Side-chain changes in a nanobody against a methyltransferase-related protein

A tryptophan, the bulkiest of the amino acids, sits in a loop one residue from the end of the target, a methylated-DNA-protein-cysteine methyltransferase related protein from Gammaproteobacteria. Together with a helix near the start of the chain and several neighbouring stretches, it formed the site for a 118-residue nanobody. The structures and outcomes described here are all computed predictions, with no experimental test behind them.

Target sequence: MQDEHKQRLFTLIGGIPAGKVAAYGQLADLAGLPRQARAVGRLLKELPKSSTLPWYRVVNSQGKISFPYGSQKYTEQKTRLQMEGVIFIKDKINMRVYQWA

Starting nanobody: QWQLVESGGGLVQAGGSLRLSCTASGFISRVQIVGWYRQTAGNEREWVAFIVRDGNIYYADSVKGRFTISRDNAKNTVYLQMNSLKPEDTAVYYCATLSLSRGGKWSWGQGTPVTVSS

The predicted pose of the binder on its target:
């Protein structure tokens, strides 16, 4: 992934409104990287622990958290989204309601 | 057809301050993201600070507490107040906007050089 695309992805992640989510592929498309959703996931793993960018607002296209169920990262992401008013039903987010449009 | 013009760069000693300005031809209140990026010699461009349409502001860790981004929608201008400057802040500073119409469009200024001497 070229650095210009990385910088676009970082700022797009910051642009996701509170109480909304974006899919990995959605962000990749907006950054000019169509069909490169895995590259977004790899970039999110590179974020410093001190980062204030809202990494937790990124979910897969099915509205599910990609971390293993019950892991520390899973629980943190779910809790932060719930605090922003995002509702999970059977571990899924209704993307018609919550996806950033 | 966004036009962005940066100003306020220059030479300053470490510990000093500069205020960068970026004037836009379009309404900055309508863009999804407006902000500042910088490019140091031999490196790729990196984000510094940006304002999101909802009003949230983000800073890179390296500038938190020293830099402040702000905007004046009436003047169609975004500012970067840079305090406690370090030699590591030496870079060309670019203003940029992201509009989400038709899948997102980035616009960039020509850049304003900042040199911080020790």
């Amino acid at each position: 992934m070229q650095d210009e695309h990385k910088q676009r992805l970082f700022t797009l992640i910051g642009g996701i409104p509170a109480g909304k989510v974006a899919a990995y592929g959605q962000l990749a498309d907006l950054a000019g990287l169509p069909r490169q959703a895995r590259a977004v996931g790899r970039l999110l793993k590179e974020l410093p622990k001190s980062s204030t960018l809202p990494w937790y607002r990124v979910v897969n296209s099915q509205g599910k958290i990609s971390f293993p169920y019950g892991s520390q990262k899973y629980t943190e992401q779910k809790t932060r989204l719930q605090m922003e008013g995002v509702i999970f039903i059977k571990d899924k987010i209704n993307m018609r309601v919550y996806q950033w449009a | 057809q966004w036009q962005l013009v940066e100003s306020g760069g220059g030479l300053v000693q470490a510990g000093g301050s500069l205020r960068l300005s970026c004037t836009a031809s379009g309404f900055i209140s309508r863009v999804q993201i407006v902000g500042w990026y910088r490019q140091t010699a031999g490196n790729e461009r990196e984000w510094v600070a940006f304002i999101v349409r909802d009003g949230n502001i983000y800073y890179a860790d390296s500038v938190k507490g020293r830099f402040t981004i702000s905007r004046d929608n009436a003047k169609n201008t975004v500012y970067l107040q840079m305090n406690s400057l370090k030699p590591e802040d030496t870079a060309v500073y670019y203003c940029a906007t992201l509009s989400l119409s038709r899948g997102g469009k980035w616009s960039w200024g020509q850049g304003t050089p900042v040199t911080v001497s020790s």

Residues are numbered sequentially along each chain, without an antibody numbering scheme. In the starting model, the nanobody met the target with all three of its binding loops (CDR1, CDR2 and CDR3) and part of its framework. Each design made one change to the best sequence so far, called the incumbent, and was compared with it.

The first design carried L100T in CDR3. Benchmarked against the incumbent, it ranked about equally for predicted binding, so leucine stayed. The leucine had rested against the target's L30 and W100, whereas the shorter threonine reached only W100. The contact with L30 therefore seemed to contribute little from this position.

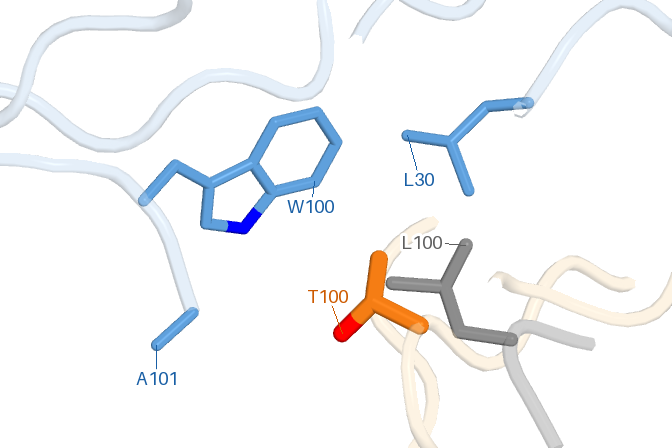
L100T beside target residues L30, W100 and A101, with the old side chain in gray, the new one in orange and the target's residues in blue. Throughout, dashed lines are the polar contacts of just the one model drawn; the text counts only contacts that most of the models share.

After F50S in CDR2, the nanobody was predicted to hold the target more loosely than the incumbent did. The phenylalanine had lain against T11 and G14 on the target's first helix, and the serine variant could not be placed with confidence. Glycine has no side chain and leaves a shallow patch on a helix, which a flat ring can cover and a small polar group probably cannot.

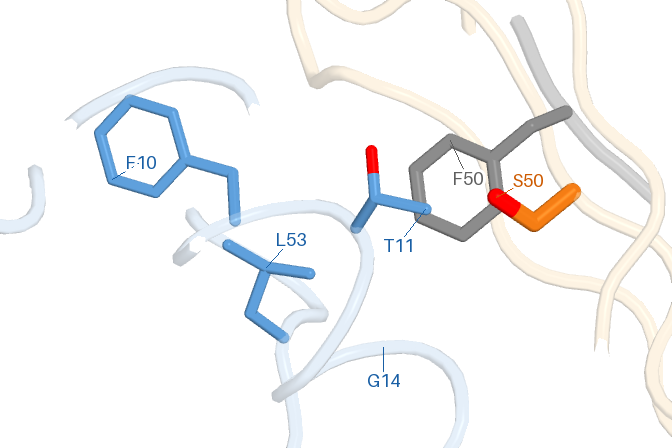
F50S with target residues F10, T11, G14 and L53.

For the W106A variant, changed in CDR3, predicted affinity fell relative to the incumbent. The tryptophan had leaned on the target's R8 and T11, and no reliable binding arrangement emerged without it. An indole ring offers a broad face to a long side chain such as arginine, a surface that alanine's methyl group presumably could not replace.

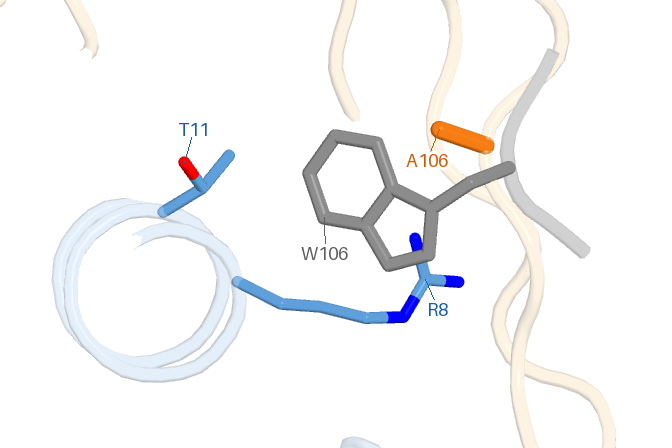
W106A with target residues R8 and T11.

Set against the incumbent, the CDR2 variant Y58S ranked lower for predicted binding. The tyrosine had spanned two parts of the target, touching G14 on the helix and T52, L53 and P54 in a loop. The serine complex was too uncertain to read, but so short a side chain would be unlikely to bridge that distance.

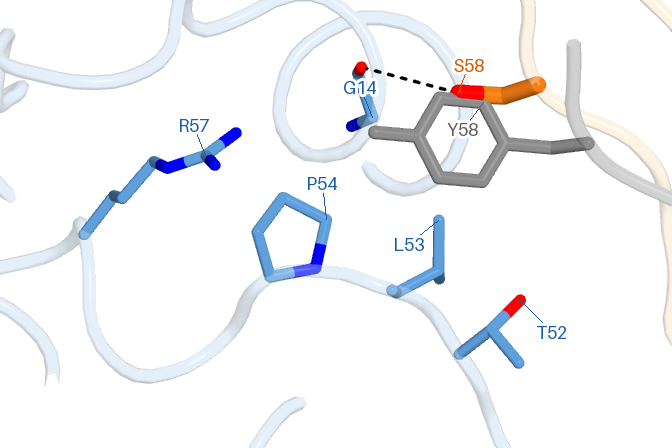
Y58S with target residues G14, T52, L53, P54 and R57.

With Y58H at the same position, the modelled grip was about as tight as the incumbent's, and tyrosine was retained. Histidine stayed against the target's G14 and L53, gave up T52 and P54, and added a hydrogen bond to the backbone of G14. The smaller ring may have made up in polar bonding what it lost in covered surface.

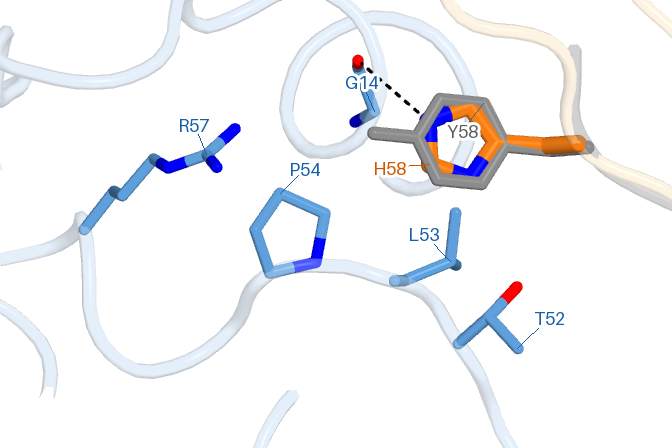
Y58H with target residues G14, T52, L53, P54 and R57.

For I33Y in CDR1, expected affinity dropped below the incumbent's. The isoleucine had sat against the target's T11, while the tyrosine variant found no trustworthy placement. A long, rigid ring may simply have been too much to fit so close to the helix.

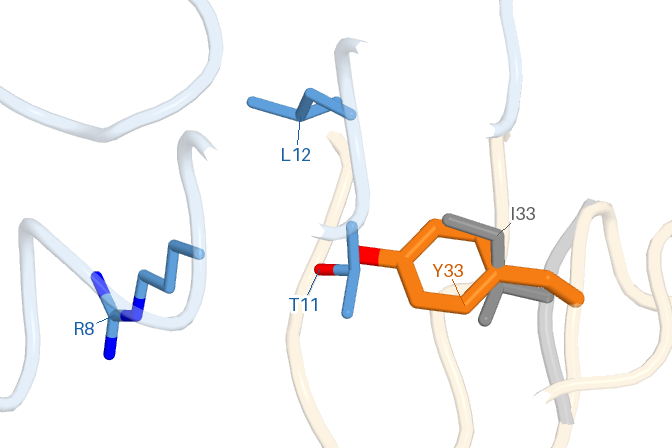
I33Y, with the variant laid onto the earlier design's pose, beside target residues R8, T11 and L12.

Compared with the incumbent, the CDR2 variant V52N ranked far higher for predicted binding. Valine had only rested against the target's G15. Asparagine kept that contact and formed a hydrogen bond to the backbone of G14. Adjacent glycines leave the main chain accessible, which plausibly suits a small amide better than a hydrocarbon.

The nanobody's framework contacts shifted too. Its E44 lost both packing and a backbone hydrogen bond with the target's D3, while its R45 settled against the target's E4 in a salt bridge, also coming near the like-charged R8. The gain may therefore have extended beyond the one new bond at position 52. The V52N design became the incumbent.

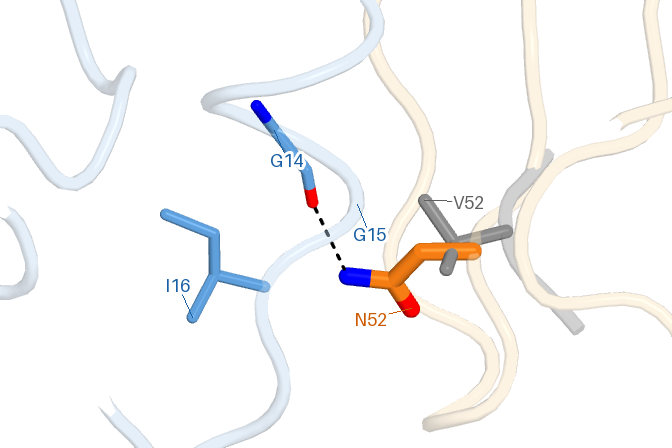
V52N with target residues G14, G15 and I16.

After L100R, the nanobody was predicted to bind far more loosely than this new incumbent. Leucine had been touching the target's L30, W100 and A101, but arginine made no lasting contact. The nanobody's R45 also lost its salt bridge, although its Q32 gained a hydrogen bond to the target's W100 and its E44 returned to D3. Since threonine had been tolerated earlier, the likely trouble was a long, charged side chain on a nonpolar patch.

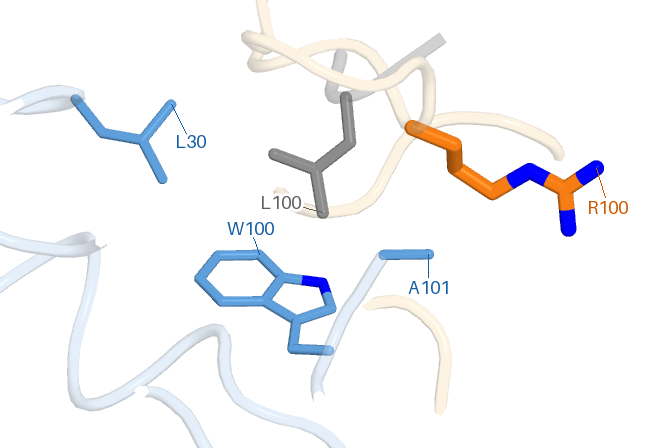
L100R with target residues L30, W100 and A101.

For the Y58T variant, computed affinity declined relative to the incumbent. Where tyrosine had covered the target's G14, T52, L53 and P54, threonine only grazed G14 and L53. Among other shifts, the hydrogen bond from the nanobody's N52 moved to the backbone of G15, and its D54 lost one to the backbone of A18. Taken with serine and histidine, this suggested that position 58 needed a ring, and that a hydroxyl group was no substitute.

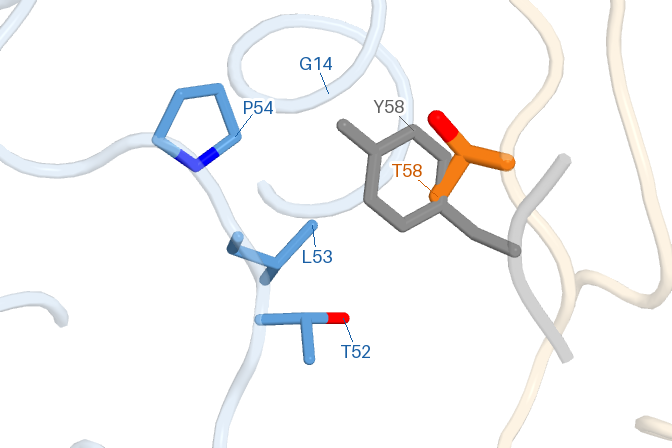
Y58T with target residues G14, T52, L53 and P54.

Benchmarked against the incumbent, F50A ranked far lower for predicted binding. The change removed the ring that lay over the target's T11 and G14, and the model no longer settled on a convincing complex. Both a polar and a nonpolar small residue had now fared poorly here, pointing to the missing ring as the common cause.

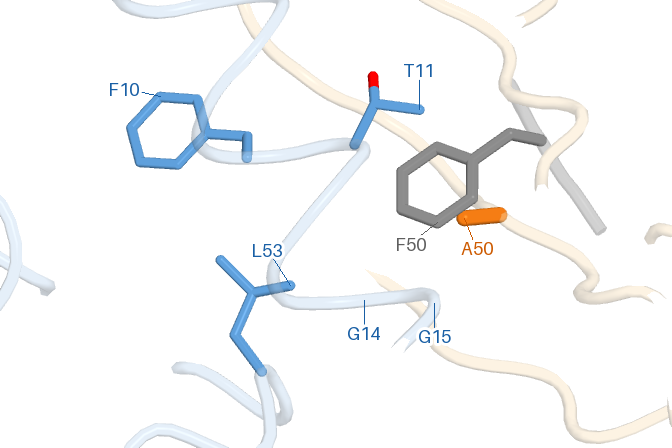
F50A with target residues F10, T11, G14, G15 and L53.

After W106V, the modelled hold on the target was much weaker than the incumbent's. In that incumbent, tryptophan pressed against the target's R8 and L12 and made a hydrogen bond to the backbone of L30. The valine variant had no dependable placement. Valine is hydrophobic but has neither the reach nor the ring NH of tryptophan, and either lack could have mattered.

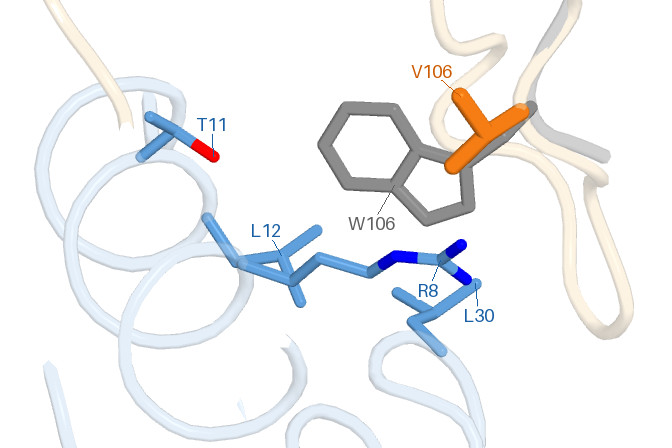
W106V, with the variant laid onto the earlier design's pose, beside target residues R8, T11, L12 and L30.

For D54F in CDR2, predicted affinity fell far below the incumbent's. Aspartate had nestled against P17 in a target loop and hydrogen-bonded to the backbone of A18. With phenylalanine, the binding geometry was uncertain. Its side chain cannot make that bond, and its bulk may also have crowded the loop.

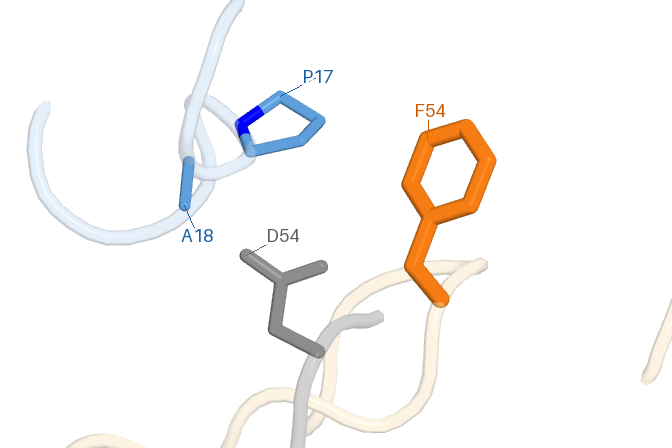
D54F with target residues P17 and A18.

Judged against the incumbent, D54G ranked lower for predicted binding. Glycine kept no consistent contact with the target, so the interactions with P17 and A18 disappeared. In the framework, R45 stopped packing against the target's E4, and E44 regained its bond to the backbone of D3. Because glycine adds no bulk, the loss suggested that the aspartate's own contacts were useful.

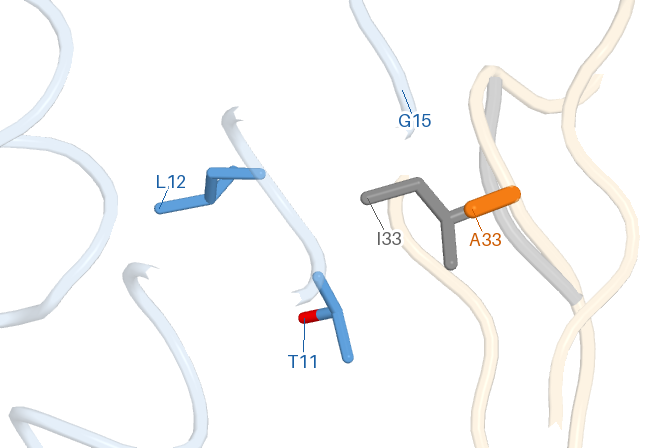
D54G with target residues P17 and A18.

With I33A, the nanobody was expected to hold on far more loosely than the incumbent. Isoleucine had by now been fitting against T11, L12 and G15, along one face of the target helix. The alanine variant could not be positioned reliably, perhaps because trimming the side chain left a gap in the middle of the interface.

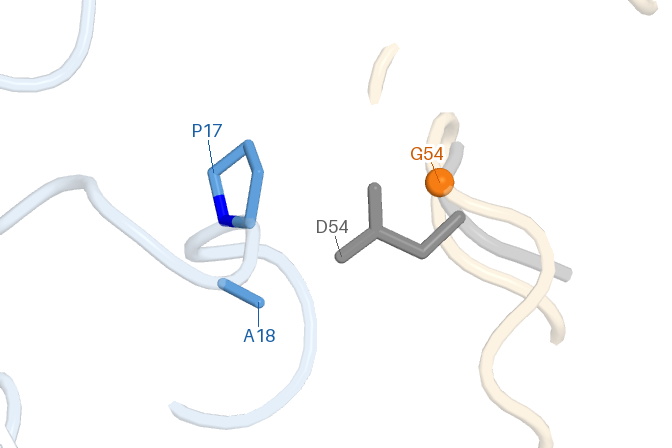
I33A, with the variant laid onto the earlier design's pose, beside target residues T11, L12 and G15.

For the I33F variant, modelled affinity dropped steeply relative to the incumbent. Although larger than isoleucine, phenylalanine touched only the target's T11, losing L12 and G15. The nanobody's R45 also lost its salt bridge with E4, while its Y37 gained a hydrogen bond to the backbone of the target's Q7. Alongside tyrosine and alanine, this implied that position 33 depended on size and shape as well as hydrophobicity.

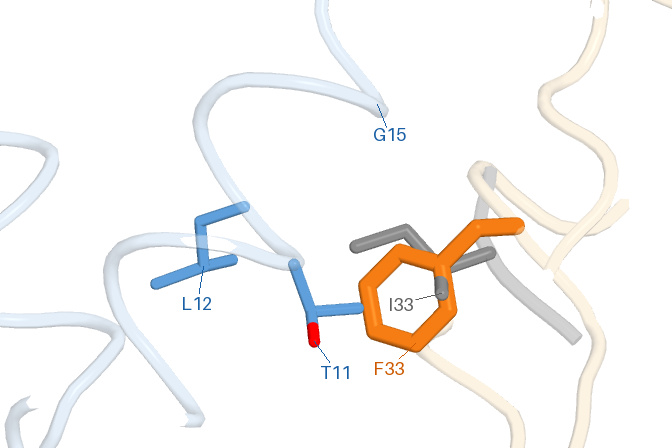
I33F with target residues T11, L12 and G15.

Set against the incumbent, the CDR3 variant L98F ranked far higher for predicted binding. Leucine had reached only the target's L12, whereas phenylalanine kept that contact and extended to L30 and W100. These residues are distant in sequence but form one hydrophobic patch, and the larger ring probably filled space there that leucine had left open. This design, which also carried V52N, became the incumbent.

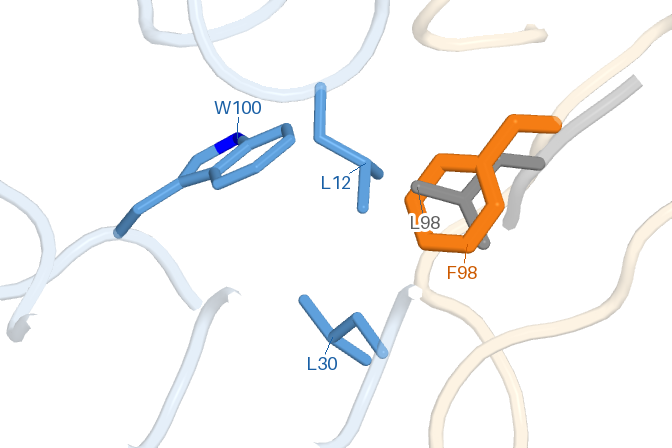
L98F with target residues L12, L30 and W100.

After W106M, the predicted grip was far looser than the incumbent's. Methionine lay against the target's D29 and L30, without the tryptophan's contacts to R8 and L12 or its hydrogen bond to the L30 backbone, and the nanobody bound in a different pose. As with alanine and valine, a nonpolar side chain without the indole seemed unable to do the same job.

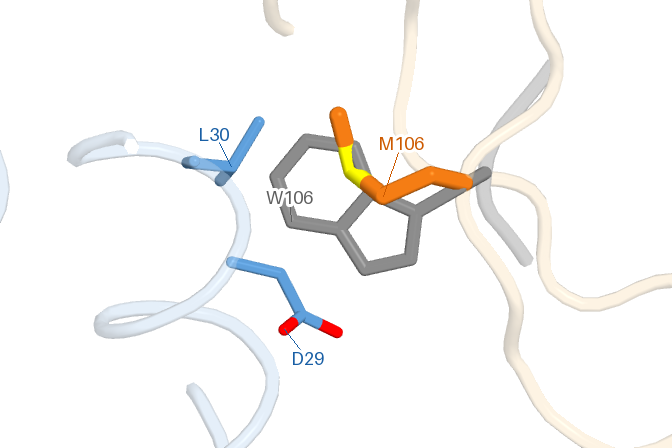
W106M, with the old binder laid onto the new pose, beside target residues D29 and L30.

The best design overall combined V52N and L98F. It ranked far above the starting nanobody for predicted binding, and its interface was modelled with confidence.

Final nanobody: QWQLVESGGGLVQAGGSLRLSCTASGFISRVQIVGWYRQTAGNEREWVAFINRDGNIYYADSVKGRFTISRDNAKNTVYLQMNSLKPEDTAVYYCATFSLSRGGKWSWGQGTPVTVSS

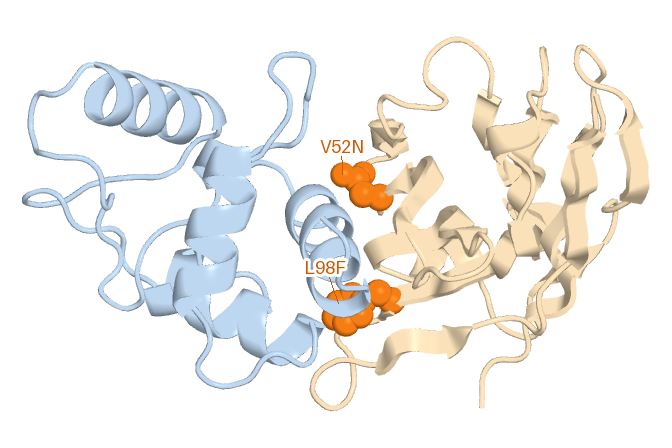
The whole final complex, with the target in pale blue, the nanobody in pale orange and the side chains changed by V52N and L98F as orange spheres.

Against this target, the predictions favored a binder that covered the first helix closely and bonded to the accessible backbone around it. In CDR2, that meant phenylalanine at 50 over the target's T11 and G14, and a ring at 58, either tyrosine or histidine, reaching from G14 to the L53 loop. It also meant short polar side chains, with asparagine at 52 bonding to the backbone of G14 and aspartate at 54 to that of A18. In CDR1, the branched isoleucine at 33 suited the helix better than the smaller or larger residues tried.

In CDR3, the predictions favored phenylalanine at 98 on the patch formed by the target's L12, L30 and W100, tryptophan at 106 for both packing and a backbone hydrogen bond, and an uncharged residue such as leucine or threonine at 100. The nanobody's Q32 touched the target's W100, and its framework residues Y37 and E44 through W47 lined the helix from E4 to T11, but none of these was varied. The changes to avoid were small residues at 50 or 58, alanine or an aromatic ring at 33, arginine at 100, and loss of the aspartate at 54 or the tryptophan at 106.